# Mutating a minibinder against a Hymenobacter antitoxin

The target was an antitoxin from Hymenobacter, possibly a single domain of it: MTAIRKTPVATMVELMGGGNVIPQLVHNELDLLMVAVKGLSVQAVRTLQRRMQFSNKEISELLAISESTLARREQNKRALTRDEAEKTIQLSAVMAKGLEVFEEEDDFRHWLETDNVALGGIRPKDLLTSAIGRDQVRDLLGRIQYGIYS

The starting binder was a helical miniprotein of 93 residues: VSFAEIEALARRISNPSVRRALRYLVRKVRRELAALSRAGSSRGARRAVAERLRRLLRRFFASYKPDGEDPDAEVVRRIFRLLFQRVDDFERQ

Predicted starting complex, target first:
């Protein structure tokens, strides 16, 4: 039985709410950066928050924005700032890679929350607040994907 | 060794996040193997689930591979060994 696999970018768009939230045509990550410039909806954050099961406090910390400010932007139907949109896009890339490696969302979510020896004993989730940390988590996921044991 | 005994080992892990992860893995393996046993599964279905569970276990083990003086190290290694054994035993029946 043949499974259809989405591209990493198509998975990122889906994780952020699909065409209902990102109506622009997206073929690559550069197209997503242009979406951030034009204005990414708060709904992209909320969809990703639901899929990753982040609390309001956690998503607030990841975006470096207070819970009340994020809620106000949502209520007033204002787009994310460029910086917030880029963080949201980078988080979606981590999630897309995690789903590729772990195949199920629950498995990846548990992995994100477990102290990790390769990271010096901290949780991968705790690195997601910075661009360097997100890159490190993506790199670790790549190493896990291609590792062969016993 | 029963899943109840493996669960008891997992509860003894001192690091809370590691304990949660290992308890999750024990429950997941137990649940997936029980579902196939109840269904009277074909050899192909058992092989597919066993391969999936081995990949999952390997990927978690890659993340937690204690070799040093970590107080949980031997318990964690034993739990992984026992889970791999349960998956292998299931595929052989």
């Amino acid at each position: 039985m043949t499974a259809i696999r989405k591209t990493p970018v198509a998975t990122m768009v889906e994780l952020m709410g699909g065409g209902n939230v990102i109506p622009q045509l997206v073929h690559n990550e550069l197209d997503l950066l242009m979406v951030a410039v034009k204005g990414l909806s708060v709904q992209a954050v909320r969809t990703l928050q639901r899929r990753m099961q982040f609390s309001n406090k956690e998503i607030s910390e990841l975006l470096a924005i207070s819970e009340s400010t994020l809620a106000r932007r949502e209520q007033n139907k204002r787009a994310l700032t460029r910086d917030e949109a880029e963080k949201t896009i980078q988080l979606s890339a981590v999630m897309a890679k995690g789903l590729e490696v772990f195949e199920e969302e629950d498995d990846f979510r548990h992995w994100l929350e477990t102290d990790n020896v390769a990271l010096g004993g901290i949780r991968p989730k705790d690195l997601l607040t910075s661009a360097i940390g997100r890159d490190q988590v993506r790199d670790l996921l790549g190493r896990i994907q291609y590792g062969i044991y016993s | 060794v029963s899943f109840a005994e493996i669960e008891a080992l997992a509860r003894r892990i001192s690091n809370p996040s590691v304990r949660r992860a290992l308890r999750y893995l024990v429950r997941k393996v137990r649940r997936e193997l029980a579902a196939l046993s109840r269904a009277g599964s074909s050899r192909g279905a058992r092989r597919a689930v066993a391969e999936r569970l081995r990949r999952l276990l390997r990927r978690f083990f890659a993340s937690y591979k204690p070799d040093g003086e970590d107080p949980d190290a031997e318990v964690v290694r034993r739990i992984f060994r026992l889970l791999f054994q349960r998956v292998d035993d299931f595929e052989r029946q």

Binder helices 2 and 3 lay against a target site combining acidic residues (E103, E104, D107, D115) with aromatic and aliphatic ones (V101, F102, H110, W111, I144). All structures and binding outcomes here came from computer prediction, with nothing measured. Each mutant was built on the template, the best binder up to that point, and compared with it.

## Mutant 1

The mutations were I to V at position 13 and R to L at position 59. Binder I13, in a loop, had no steady target contact. R59, on helix 3, lay against target V101, F102 and I144, hydrogen-bonded to the V101 backbone and formed a salt bridge with E103.

Predicted binding was improved, and both mutations entered the template. V13 stayed clear of the target. L59 gave up the polar bonds but kept the packing and reached target I148, while binder A62 lost touch with target Y149. A compact hydrocarbon probably suited this greasy patch better than a charged side chain.

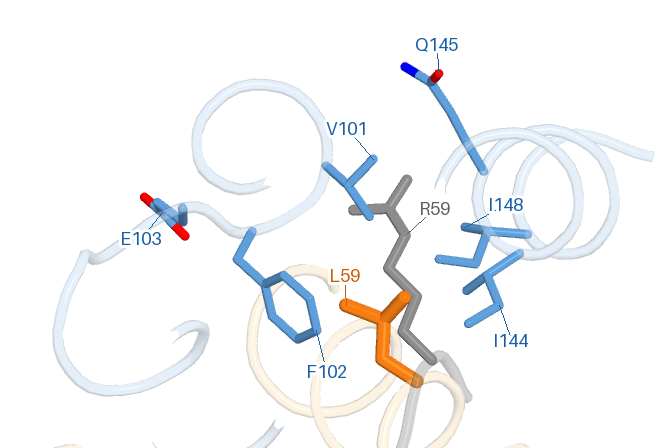
R to L at position 59 near target V101, F102, I144 and I148, with the old side chain gray, the new one orange and target residues blue. The close-ups each come from a single predicted structure, whose polar contacts are dashed; only those that persist from model to model count as bonds in the text.

## Mutant 2

Two loop residues changed: N to K at position 15 and D to P at position 67. Binder N15 had hydrogen-bonded to target D115, while D67 had no lasting contact.

The pair was predicted to weaken binding and was discarded. K15 only grazed D115, and P67 made no contact. A short amide may have fitted here better than a long lysine, despite the favorable charge, though proline could also have strained its loop.

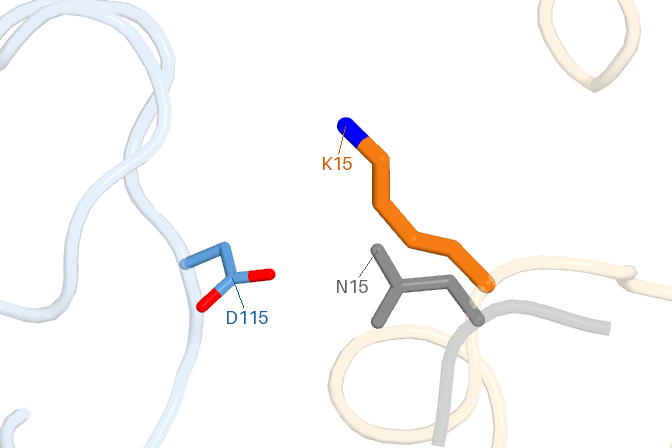
N to K at position 15 beside target D115.

## Mutant 3

Helix 2 received S to T at position 17 and L to M at position 22. Binder S17 had rested on target T114 and hydrogen-bonded to the side chain and backbone of D115. L22 had no stable contact.

These mutations were predicted to be helpful, and both were kept. T17 preserved serine's interactions, and M22 added none. Threonine retains the hydroxyl and adds a methyl that might fit more snugly, but the contacts did not explain the gain.

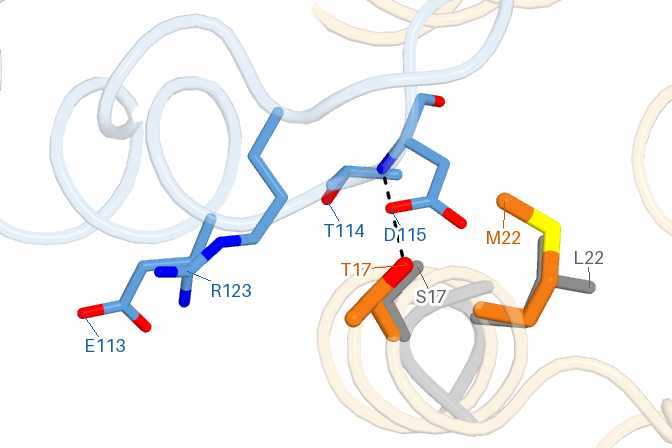
S to T at position 17 and L to M at position 22, with target T114, D115 and R123.

## Mutant 4

This mutant combined T to P at position 17 with R to Y at position 58. Binder T17 had engaged target T114 and D115, and R58, on helix 3, had leaned on target I148.

Predicted binding was sharply reduced, so the template stood. No reliable complex emerged. Proline has neither a hydroxyl nor a backbone NH to offer D115, a plausible cause, although the tyrosine may have contributed.

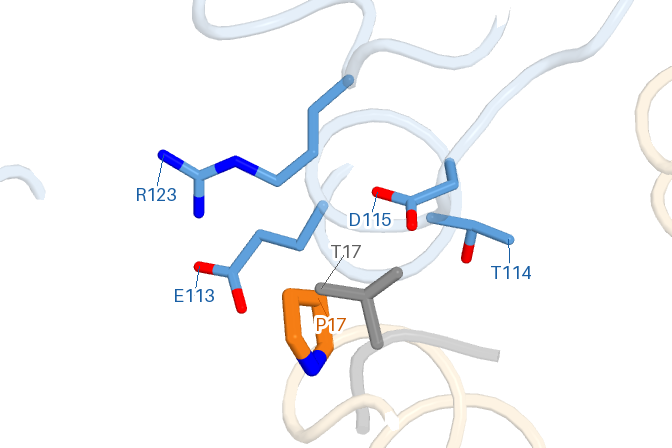
T to P at position 17 near target T114 and D115.

## Mutant 5

Next came Y to N at position 24 and R to V at position 55. Binder Y24, on helix 2, had covered target D106, D107 and H110 and hydrogen-bonded to D107. R55, on helix 3, had bonded to the target's V101 backbone and paired with E103.

The combination was predicted to be very harmful and was dropped. Its placement on the target was uncertain. Asparagine lacks tyrosine's reach and broad ring, and valine cannot form a salt bridge, so either loss could have mattered.

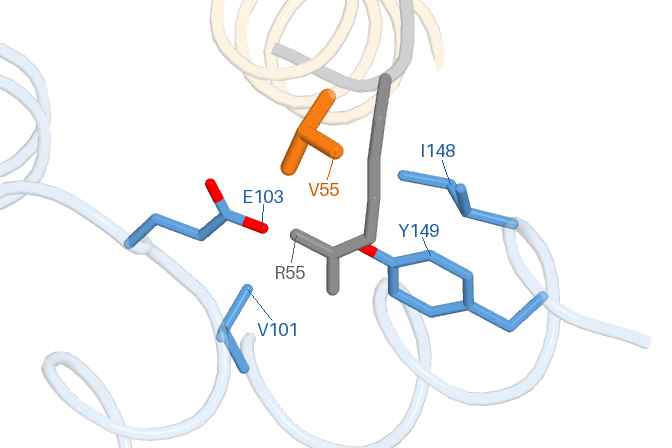
R to V at position 55 near target V101 and E103.

## Mutant 6

Helix 3 took R to N at position 58 and F to H at position 60. Binder R58 had touched target I148, and F60 had nestled against target F102, H110 and W111.

Predicted binding fell steeply, and neither mutation was kept. No dependable binding mode was found. The smaller, more polar histidine probably served the aromatic cluster poorly, though its effect was not isolated.

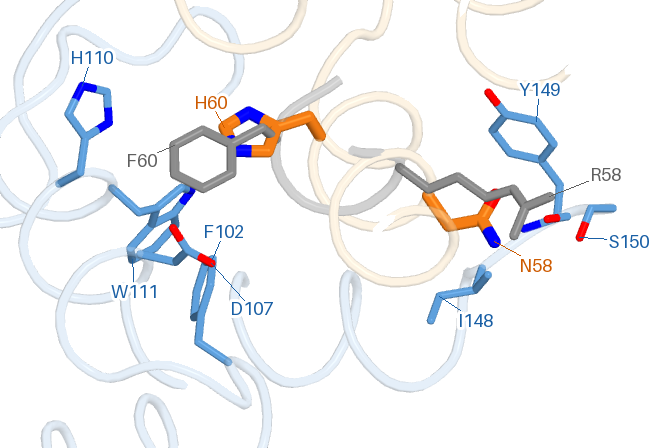
F to H at position 60 and R to N at position 58, with target F102, H110, W111 and I148.

## Mutant 7

Here the mutations were R to K at position 20 and L to R at position 59. Binder R20, on helix 2, had lain against target H110 and formed a salt bridge with E113. L59 had covered target V101, F102, I144 and I148.

They were predicted to weaken binding greatly, and the template was retained. The mutant had no convincing docked position. Returning a charge to the hydrophobic patch may have hurt, but the starting binder had docked with R59. That cast suspicion on lysine too, which keeps arginine's charge without its flat guanidinium group.

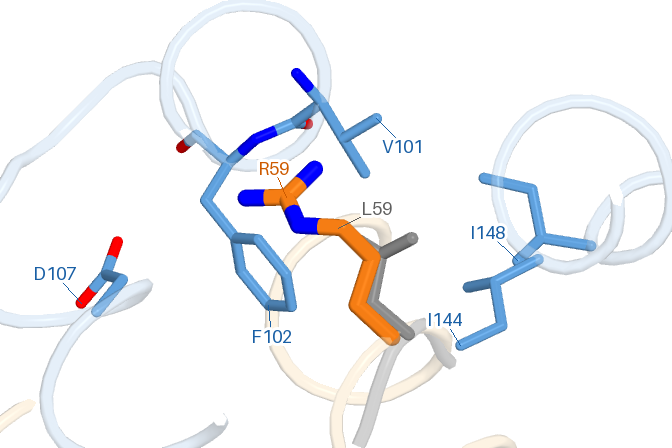
L to R at position 59, overlaid on the template's pose, near target F102, I144 and I148.

## Mutant 8

This mutant carried R to P at position 20 and K to H at position 65. Binder R20 had engaged target H110 and E113, while K65, in a loop, had only brushed target V117.

Predicted binding was much reduced, and the mutant was set aside. P20 had no steady contact, whereas H65 still brushed V117. The lost arginine interactions were the likelier cause, perhaps compounded by proline distorting the helix.

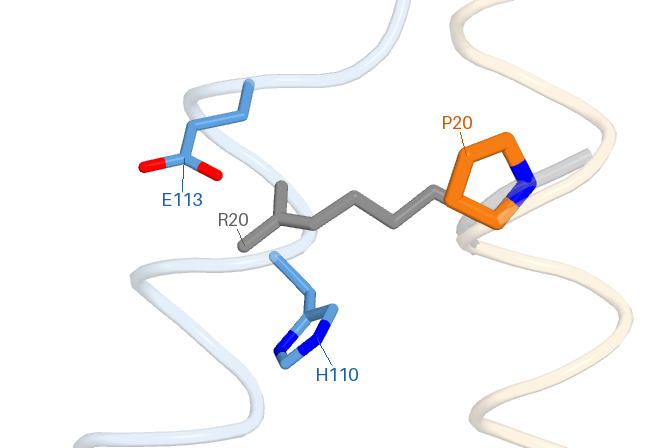
R to P at position 20 near target H110 and E113.

## Mutant 9

The changes were E to A at position 32 and L to F at position 59. Binder E32, on helix 2, had sat near the like-charged target E104. L59 had occupied the patch of target V101, F102, I144 and I148.

Together they were predicted to be strongly harmful, leaving the template as it was. A32 made no contact, removing the apparent repulsion. F59 kept the patch except for I148. Binder R55 lost its bond to the target's V101 backbone, and R52 gained packing on target E103. The rigid ring may have fitted less well than leucine, though the alanine could not be cleared.

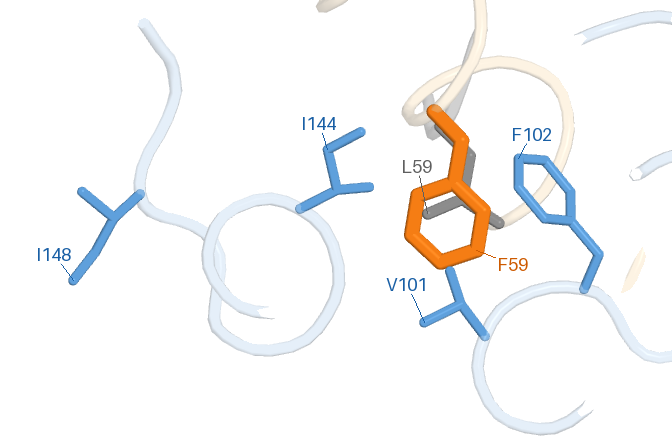
L to F at position 59 among target V101, F102, I144 and I148.

## Mutant 10

Helix 2 received A to L at position 21 and Y to Q at position 24. Binder A21 had sat against target T114. Y24 had spanned target D106, D107 and H110, hydrogen-bonding to D107.

Predicted binding dropped heavily, and both were rejected. The complex could not be modelled with confidence. Leucine may have crowded T114, and glutamine, like asparagine earlier, could probably not replace the ring's packing.

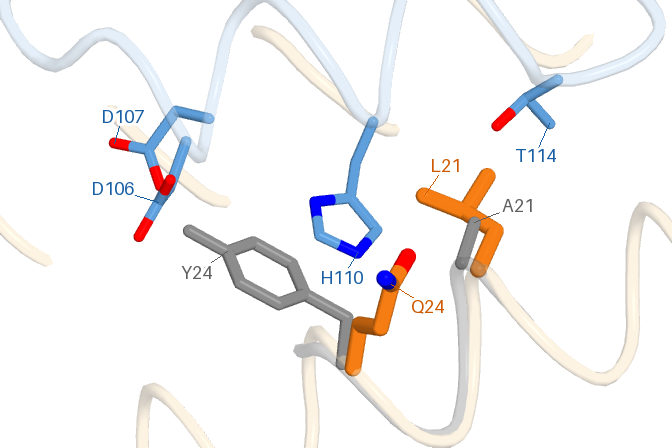
Y to Q at position 24 and A to L at position 21, overlaid on the template's pose, with target D107, H110 and T114.

## Mutant 11

This pair was R to E at position 20 and L to E at position 56. Binder R20 had contacted target H110 and E113, and L56, on helix 3, had pressed against target F102 and D107.

The mutations were predicted to weaken binding severely and were not adopted. No trustworthy pose was obtained. Both put negative charge beside a target acid, E113 or D107, so repulsion was a likely reason, along with lost packing.

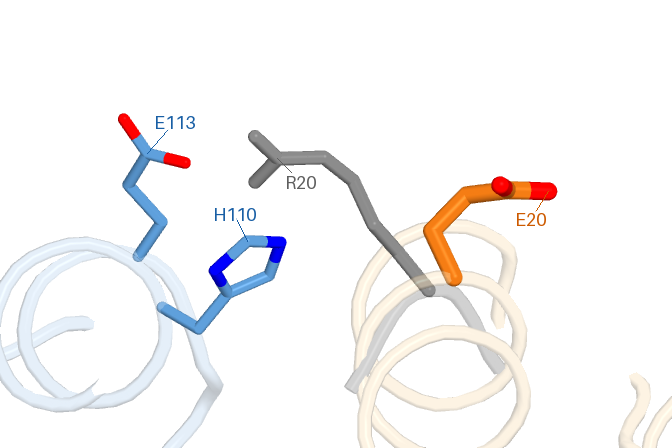
R to E at position 20, overlaid on the template's pose, near target H110 and E113.

## Mutant 12

The mutations were R to Q at position 11 and Y to V at position 64. Binder R11, on helix 1, had no steady contact. Y64, on helix 3, had skimmed target D115 and V117.

Predicted binding was improved, making this the new template. Q11 stayed off the target, and V64 lightly touched target T114, D115 and V117. Binder L59 lost its packing on target V101, as did F60 on target F102. A smaller residue at the rim may have let the binder settle differently, but the contacts offered no clear explanation.

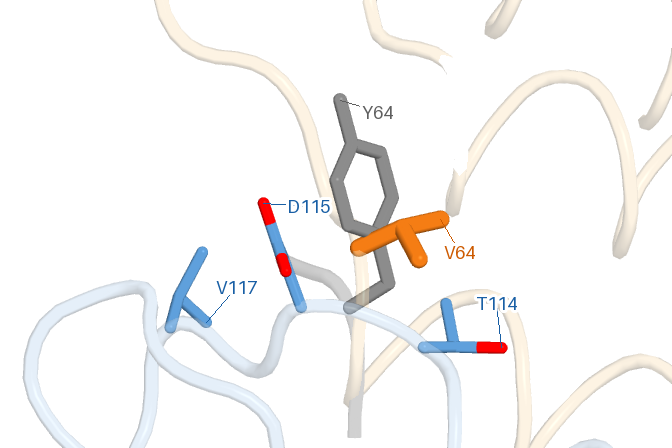
Y to V at position 64 beside target T114, D115 and V117.

## Mutant 13

Next were K to F at position 28 and R to K at position 52. Binder K28, on helix 2, had formed salt bridges with target E104 and D107. R52, on helix 3, had done so with target E103 and E104.

Predicted binding was greatly reduced, and the template stayed. The mutant found no well-defined position. Phenylalanine removed a charge facing the acidic stretch, and lysine may not have bridged the glutamates as arginine had.

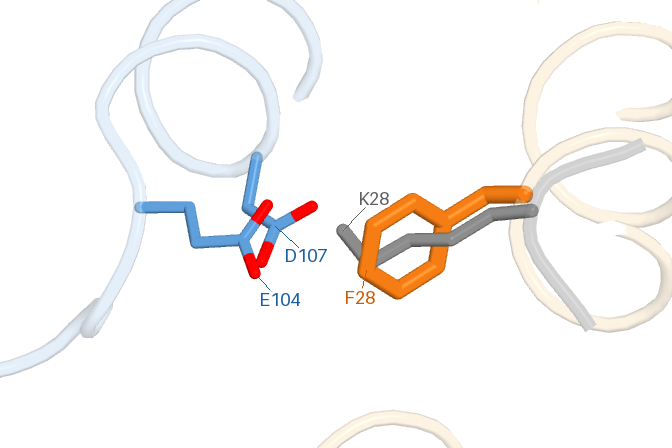
K to F at position 28, overlaid on the template's pose, near target E104 and D107.

## Mutant 14

Neighbors on helix 2 changed: L to M at position 33 and A to G at position 34. Neither binder residue had a steady target contact.

Predicted binding was essentially unchanged, and the template was not replaced. The new residues also lay outside the interface, which probably explained the tolerance.

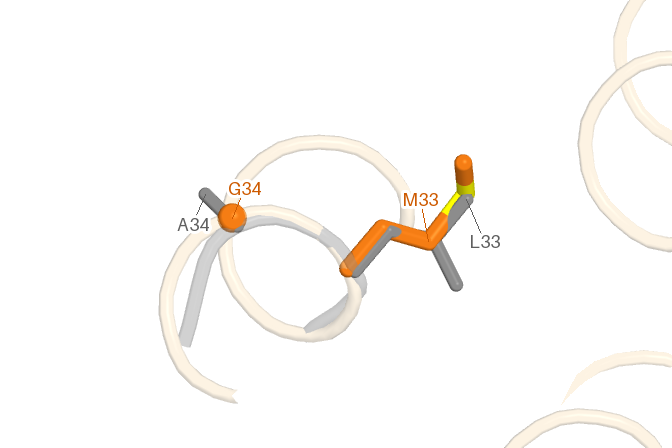
L to M at position 33 and A to G at position 34, with no target residue close enough to draw.

## Mutant 15

This mutant joined R to G at position 58 with E to A at position 74, on helix 4. In this template, neither binder residue touched the target steadily.

The pair was predicted to be harmless but offered no clear gain, so it was not kept. Neither replacement made contact. Arginine thus looked dispensable at 58, suggesting that the mutations at 17 and 60 mattered more in mutants 4 and 6.

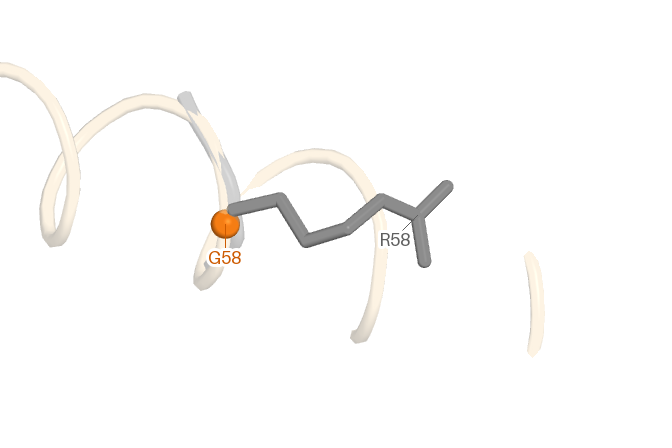
R to G at position 58, with no target residue near enough to show.

## Mutant 16

The mutations were K to H at position 28 and S to V at position 63. Binder K28 had paired with target E104 and D107. S63, on helix 3, had hydrogen-bonded to target W111 and N116 and, backbone to backbone, to V117.

They were predicted to be highly harmful and were discarded. No credible complex was produced. Histidine is shorter than lysine and mostly neutral, while valine is bulkier than serine and lacks its hydroxyl, so both probably disrupted polar contacts.

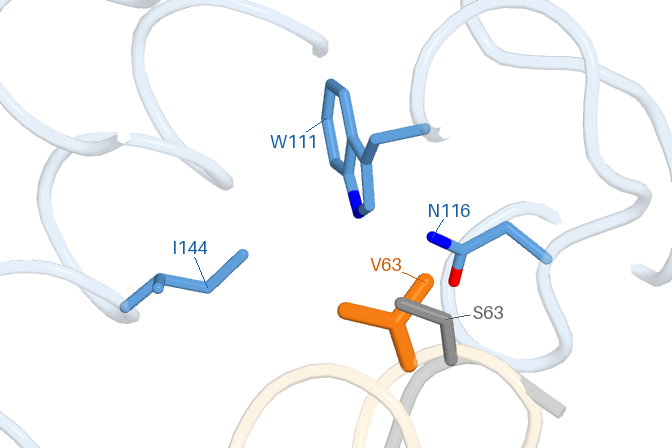
S to V at position 63, overlaid on the template's pose, near target W111 and N116.

## The resulting binder

Mutant 12 was the best overall: VSFAEIEALAQRVSNPTVRRAMRYLVRKVRRELAALSRAGSSRGARRAVAERLRRLLRLFFASVKPDGEDPDAEVVRRIFRLLFQRVDDFERQ

It carried Q11, V13, T17, M22, L59 and V64. Its interface was modelled with confidence, and its predicted binding was much stronger than the starting binder's.

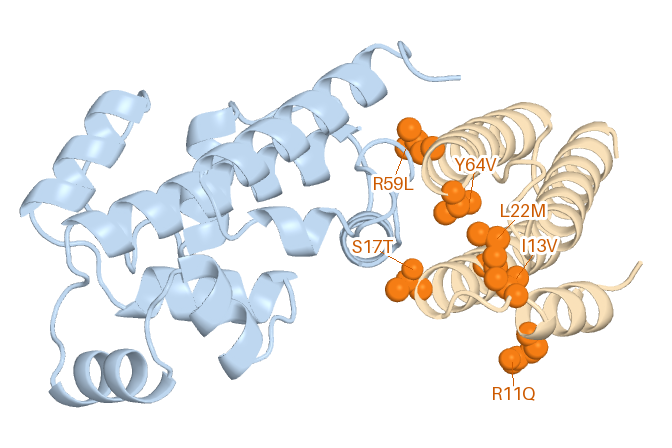
The final complex, with the target pale blue, the binder pale orange and side chains that differ from the start as orange spheres.

## What this target wants

Because mutations came in pairs, preferences at single positions remained inferences. The predictions favored a hydrophobic center on binder helix 3: leucine at 56 against target F102, leucine at 59 against F102 and I144, and phenylalanine at 60 against H110 and W111. On helix 2, they favored tyrosine at 24 over target D107 and H110, and a small residue at 21 against T114.

Around that center, they favored positive charges facing target acids: binder R20 toward E113, K28 toward E104 and D107, and R52 and R55 toward E103. Short hydrogen-bonding side chains completed the interface, with binder N15 and T17 at target D115, and binder S63 at target W111 and N116.

The predictions argued against acids at binder positions 20 and 56, proline at 17 or 20, arginine or phenylalanine at 59, and replacing the rings at 24 and 60 with smaller polar groups. Even lysine for arginine at 20 or 52 appeared only in mutants with much weaker predicted binding.